Engineering a nanobody against an ArsR family regulator

The target was an ArsR family transcriptional regulator from Clostridia: MDKKELIAKYKERPITGGVFRITNTKNGKYLLGSGIDMKGSKNLFDFSVSTNSCFHLKLKKDWDLYGAKAFEFDVLDEIEKEPDQETKSFAEDLKILEQMWRERLGGDEY

The starting nanobody, numbered sequentially along its chain, was: QVQLVESGGGLVQVGGSLRLSCVVSGSIHRIILFGWYRQAPGKRREMVADILSTYNINYAGSVKGRFTISRDNAKKTSYLQMNNVKPEDTGVYYCRLVVRDDYWGQGTQVTVSS

Co-folded model of the target and the binder:
Amino acid sequence: MDKKELIAKYKERPITGGVFRITNTKNGKYLLGSGIDMKGSKNLFDFSVSTNSCFHLKLKKDWDLYGAKAFEFDVLDEIEKEPDQETKSFAEDLKILEQMWRERLGGDEY
Amino acid sequence: QVQLVESGGGLVQVGGSLRLSCVVSGSIHRIILFGWYRQAPGKRREMVADILSTYNINYAGSVKGRFTISRDNAKKTSYLQMNNVKPEDTGVYYCRLVVRDDYWGQGTQVTVSS
């Protein structure tokens, strides 16, 4: 596949955003988030763990106490962006989806 | 101009079945959630089932295994299949729609007789 075909294929790739949860496996507390690119969100979390750089300020106290490896990332839900939807509008949809998940989960949120 | 219309309610005998429908009309963004809630006389409105745009489903414990929620995004419609109904299922059933704003239907009465 030549370079021009690869670029065209990438531009046609559907954008998949979603809602993720980061769970402290030592105490069961969790952080909800949403992202317009779930693969990007997962990669960022994995990088944060590998470099021991706290993923989110809300986690800082427990990140320092229990270590990065106490935390696990999982995808709760994913949706594809419509091709003609603006990225800002898509992010708004994902925030609503995140709130619906917050209603489902309850419990100890950071 | 968003409208929700519930239908399919009525009288049903214990152990019987009903299928409720919630049809959405008007100009609307992505429907993030369809939900079904019910309210019996003298009781709080309670969640029965909901279904996300991703088809992830949540049921109240009291209906799990007996009721099935579904959605048809092309028709902007949600269905609640009620099987093996019990007297405690009696109440007004409301459709809930979540997009950017939260919308509720007018309700449809379900009465379960012995």

All structures and binding outcomes described here were computed predictions, and none was measured.

In the first step, N58->D appeared to leave the binder no better or worse at binding in the model. This CDR2 position went from grazing target R104 to resting against it, but the new carboxylate formed no salt bridge. The starting design remained the incumbent, the best design so far and the basis for the next step.

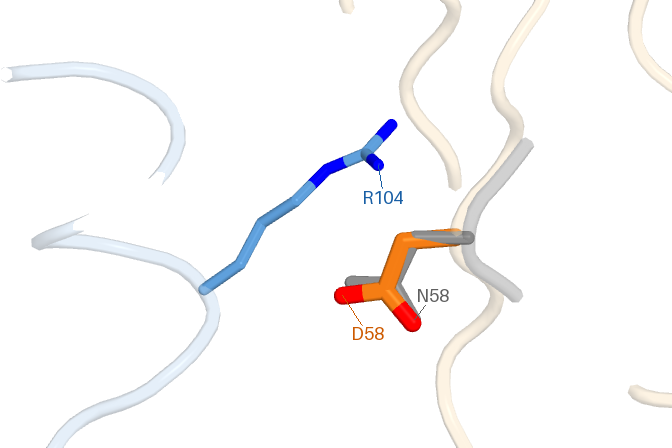
N58->D beside target R104, with the old side chain in gray, the new one in orange and the target in blue. Each close-up shows one of several predicted models, with close polar atoms joined by dashes; only those that persist from model to model count as bonds in the text.

Versus the incumbent, the D50->Q variant was predicted to be a far weaker binder. D50 in CDR2 had formed a salt bridge with target R104, and the variant could not be placed reliably on the target. Glutamine is longer and uncharged, which suggested that the charge pair was an important anchor.

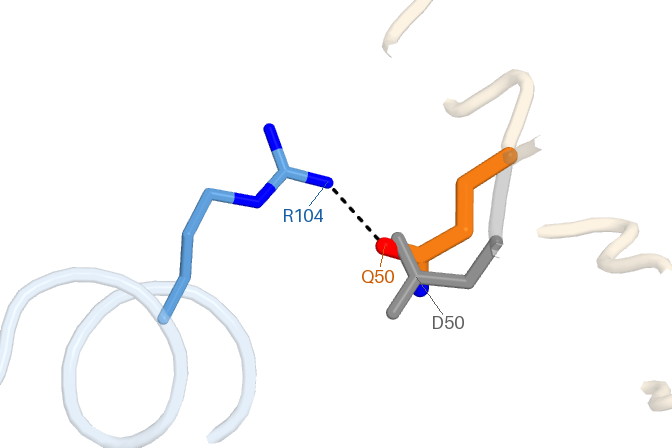
D50->Q beside target R104.

For L52->Q/V99->Y, the computed verdict was strongly unfavorable. L52 in CDR2 had nestled among target L97, M100, W101 and R104, while V99 in CDR3 only brushed target I96. No dependable binding mode emerged. A polar amide may have suited that largely hydrophobic patch poorly, although the bulky tyrosine could also have contributed.

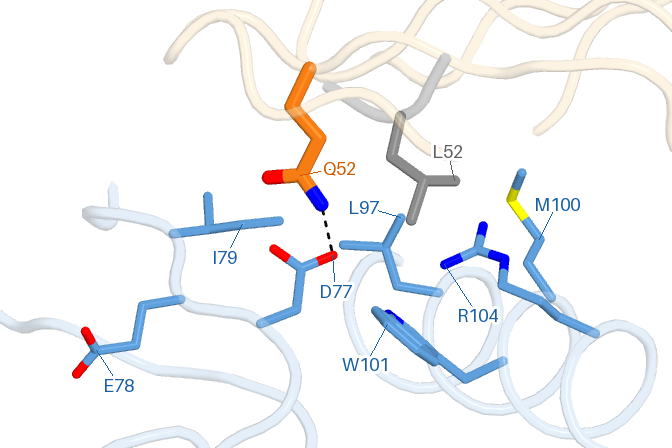
L52->Q with target L97, M100, W101 and R104.

In the model, N58->D/V98->L left the binder far worse at binding. V98 in CDR3 had lain against target M100, and the variant found no convincing fit. Because N58->D alone had been neutral, the leucine was the likelier cause, perhaps being too large for the space beside the methionine.

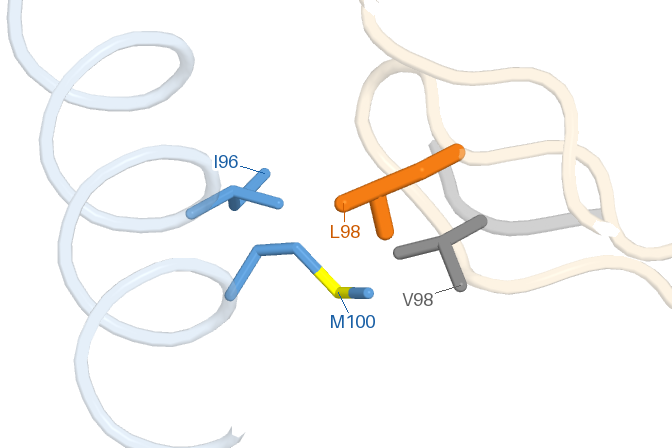
V98->L with target I96 and M100.

The R30->W/N58->E variant was predicted to bind far more weakly than the incumbent. R30 in CDR1 had touched target I79, hydrogen-bonded to Q85 and formed a salt bridge with D93. Tryptophan could not supply that charge, which may explain why the complex became uncertain, but its effect was not separated from that of the glutamate.

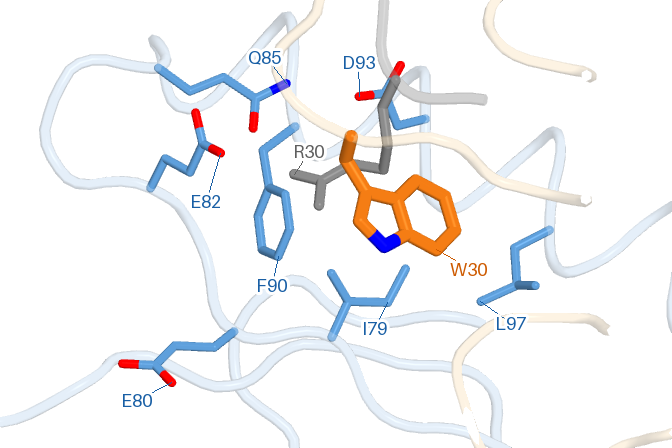
R30->W with target I79, Q85, D93 and their neighbors.

The predicted verdict on L33->V/L52->D was strongly unfavorable. L33 in CDR1 and L52 had both covered target M100, and without them the binder had no well-defined position. Shortening one leucine and replacing the other with an acid plausibly spoiled the hydrophobic fit.

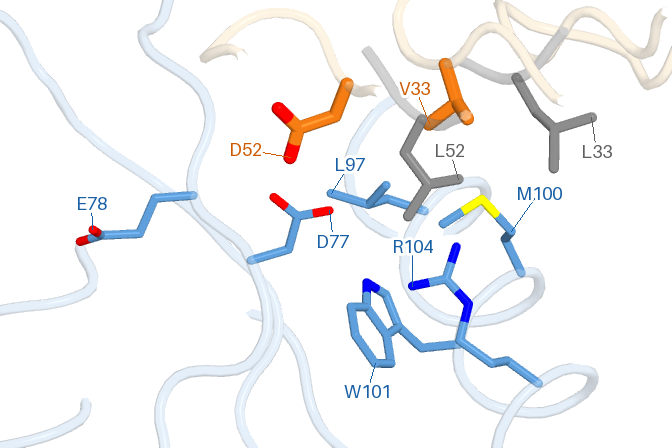
L33->V/L52->D with target L97, M100, W101 and R104.

With L33->V/T54->D, modelled binding appeared far worse. T54 in CDR2 had hydrogen-bonded to target D77, so an aspartate there could have set two negative charges side by side. The variant gave no trustworthy structure to confirm this, and the valine may have shared the blame.

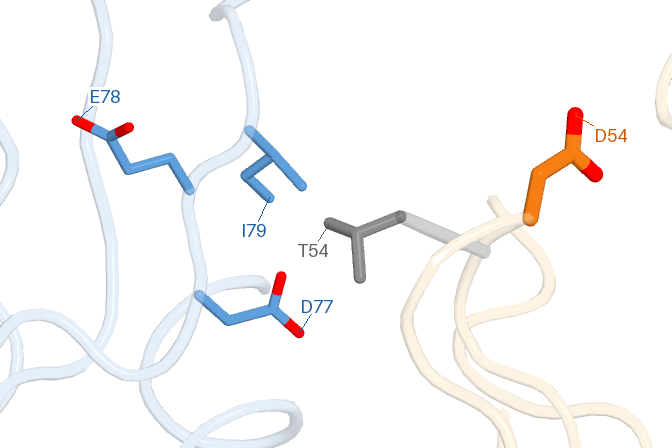
T54->D laid onto the earlier design's pose, with target D77, E78 and I79.

Against the incumbent, L33->E/L52->V was expected to be a far weaker binder. Its placement was again unresolved. The pair put a charge where binder L33 had met target M100 and shortened the side chain facing target L97 and W101, and either could have been costly.

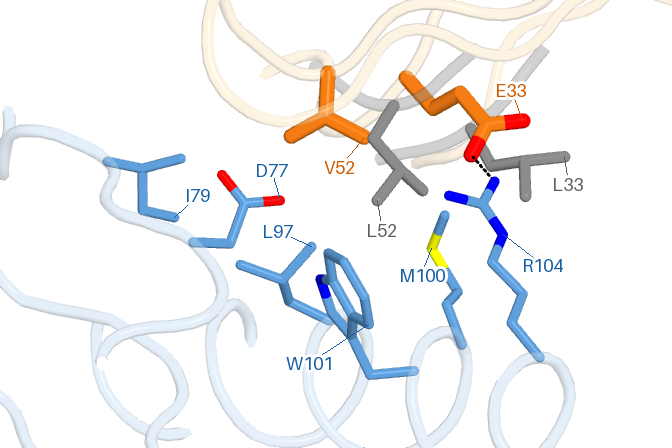
L33->E/L52->V with target L97, M100, W101 and R104.

For L33->A/L52->I, the computed verdict was favorable, and this variant became the incumbent. A33 still reached target M100, while I52 kept target M100, W101 and R104 but gave up L97. The hydrogen bond to target D77 passed from binder T54 to S53, and binder N58 settled against target R104. Both new side chains were nonpolar, and together their shapes may have let CDR2 seat better.

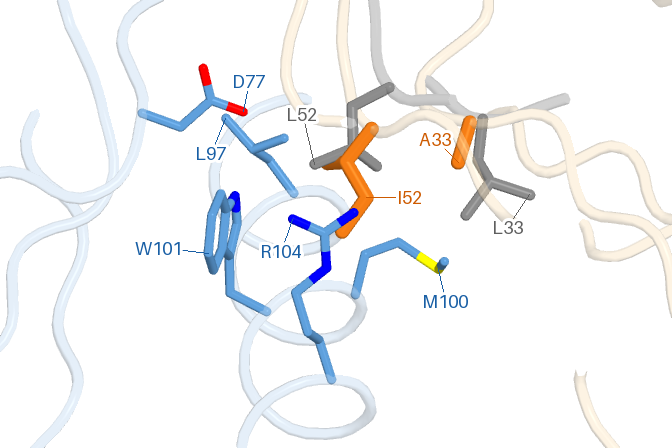
L33->A/L52->I with target D77, L97, M100, W101 and R104.

In the model, N58->F/R100->K improved binding, and both changes were carried forward. F58 lay against target W101 as well as R104, surfaces that suit an aromatic ring. In CDR3, K100 kept the salt bridges to target E92 and D93 and bonded to the backbone of S89, but lost contact with I96. Binder framework residues Y37 and M47 now engaged target R104, while I52 and N56 let go of it. The gain could not be assigned to either change alone.

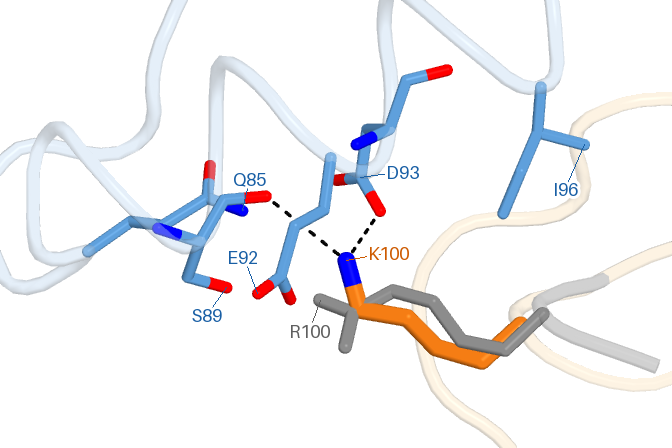
R100->K with target S89, E92, D93 and I96.

Versus this new incumbent, D50->E/R96->W was predicted to be the weaker binder. E50 preserved the salt bridge to target R104, but binder Y37 and M47 lost their hold on that arginine. In CDR3, W96 still touched target M100 but lacked the salt bridge that R96 had made with target E103. Either loss could have accounted for the decline.

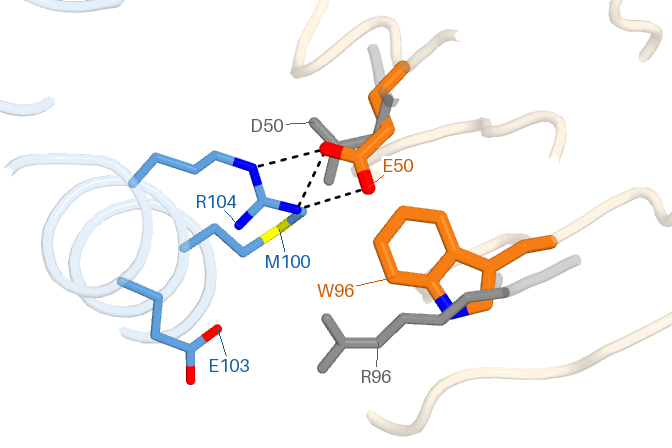
D50->E/R96->W with target M100, E103 and R104.

Looking at S53->R/R96->Y, the predicted verdict was strongly unfavorable. R53 traded a hydrogen bond with target D77 for glancing contact with I79 and E82, and Y96 held neither target M100 nor E103. Binder R30 also shifted from target I79 and E80 toward E82. The pair seemed to disturb several anchors at once.

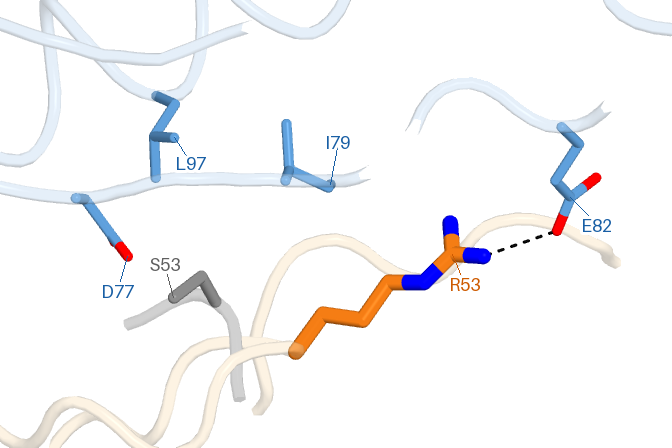
S53->R with target D77, I79, E82 and L97.

On its own, R30->G left the binder far worse in the model. Glycine gave up the salt bridge to target D93, the hydrogen bonds to Q85 and the E80 backbone, and the contact with I79. Binder M47, I52 and R96 each lost a contact too, suggesting that the arginine had helped to position the wider interface.

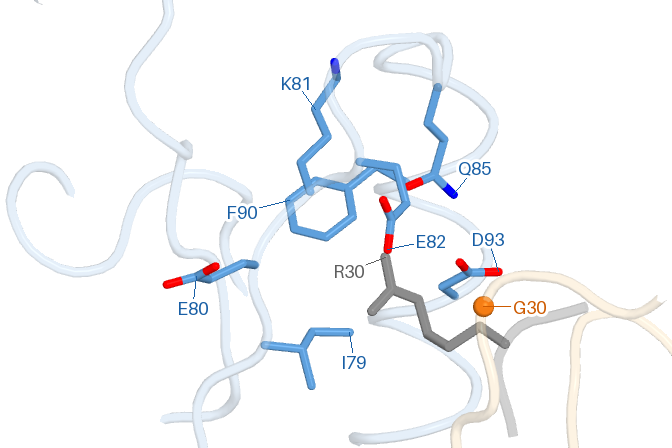
R30->G with target I79, E80, Q85 and D93.

The N56->Y variant was expected to bind more weakly than the incumbent. N56 in CDR2 had hydrogen-bonded to target D77 and leaned on W101. Tyrosine touched both, but bonded to the backbone of target L76 instead. The short amide's bond to D77 was apparently worth more than what the ring added.

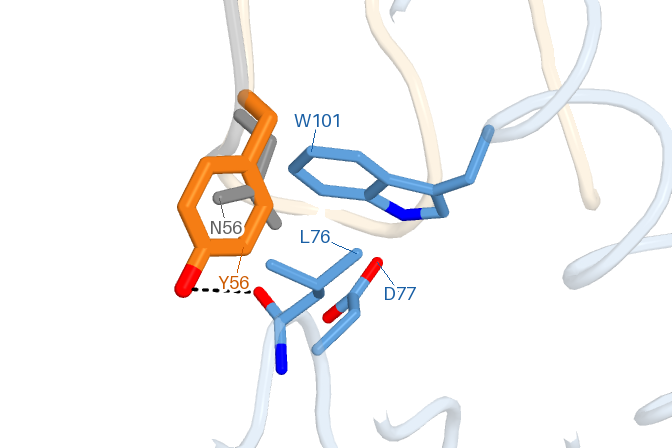
N56->Y with target L76, D77 and W101.

For A33->I/K100->H, the computed verdict was strongly unfavorable. No reliable complex was obtained. Isoleucine may have crowded target M100 where alanine had fitted, and histidine, shorter than lysine and mostly neutral, was unlikely to sustain the salt bridges to target E92 and D93.

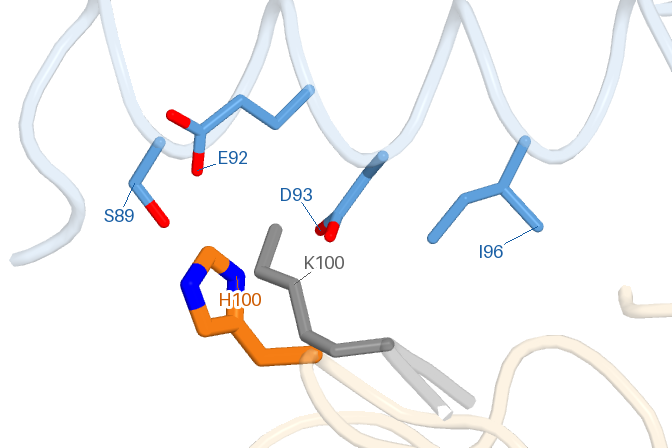
K100->H with target S89, E92, D93 and I96.

In the model, V99->T appeared to leave the binder better at binding, and the variant became the incumbent. Like valine, threonine only skimmed target I96, though neighboring binder K100 gained a further hydrogen bond to target S89. A polar group of similar size may have suited this edge of CDR3, but the contacts explained little of the gain.

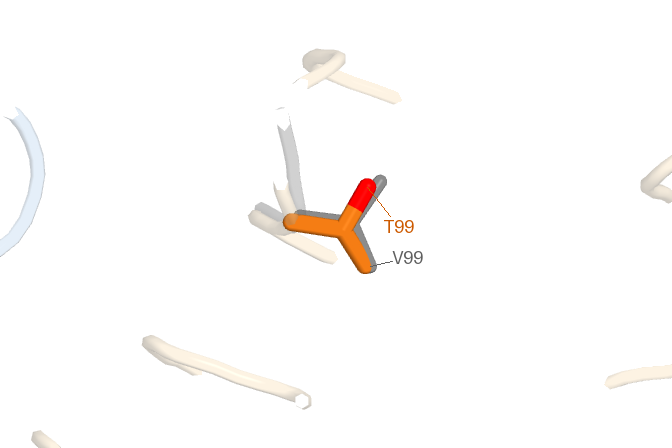
V99->T, with no target residue near enough to be drawn.

Versus the incumbent, H29->G/T54->P was predicted to be about an equally good binder, and it was not kept. Position 29 in CDR1 made no lasting contact in either form, and P54 only grazed target D77, E78 and I79. Binder S53 lost its hydrogen bond to target D77, perhaps offset by added contact of binder R30 with target D93 and binder K100 with target I96.

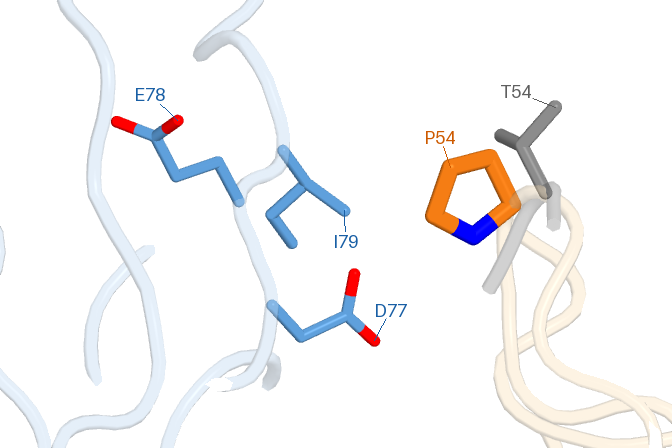
T54->P with target D77, E78 and I79.

The best design overall carried L33->A/L52->I/N58->F/V99->T/R100->K. It had a confidently modelled interface and was predicted to bind far better than the starting nanobody.

Its sequence was: QVQLVESGGGLVQVGGSLRLSCVVSGSIHRIIAFGWYRQAPGKRREMVADIISTYNIFYAGSVKGRFTISRDNAKKTSYLQMNNVKPEDTGVYYCRLVTKDDYWGQGTQVTVSS

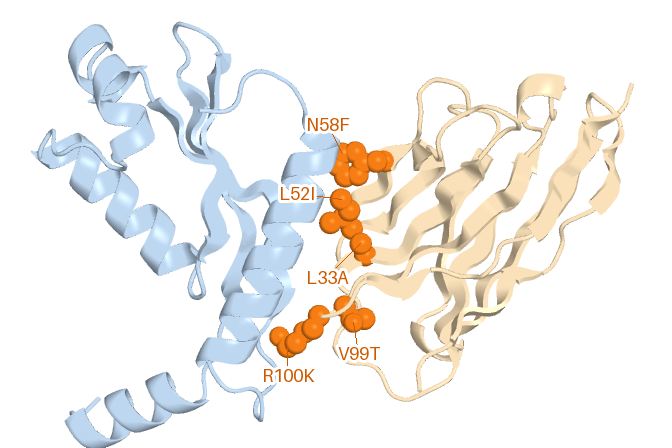
The whole final complex, with the target in pale blue, the binder in pale orange and the changed side chains as orange spheres.

Taken together, the predictions favored a closely fitted nonpolar surface over target I96, L97, M100 and W101, supplied by binder I32, A33, I52 and V98, with aromatic F58 against target W101 and R104. Around it they favored complementary charges: binder R30 against target D93, K100 against E92 and D93, R96 against E103, and D50 against R104. Small polar side chains at binder positions 53 and 56 served target D77, and threonine was preferred to valine at 99.

The changes to avoid, by these predictions, were removing the charge at binder position 30 or 50 and adding bulk at 56 or, probably, 98. Polar or acidic residues at 33 or 52, valine or isoleucine at 33, arginine at 53, an acid at 54, aromatics at 96 and histidine at 100 also accompanied weaker predicted binding, although each was tried only alongside another change.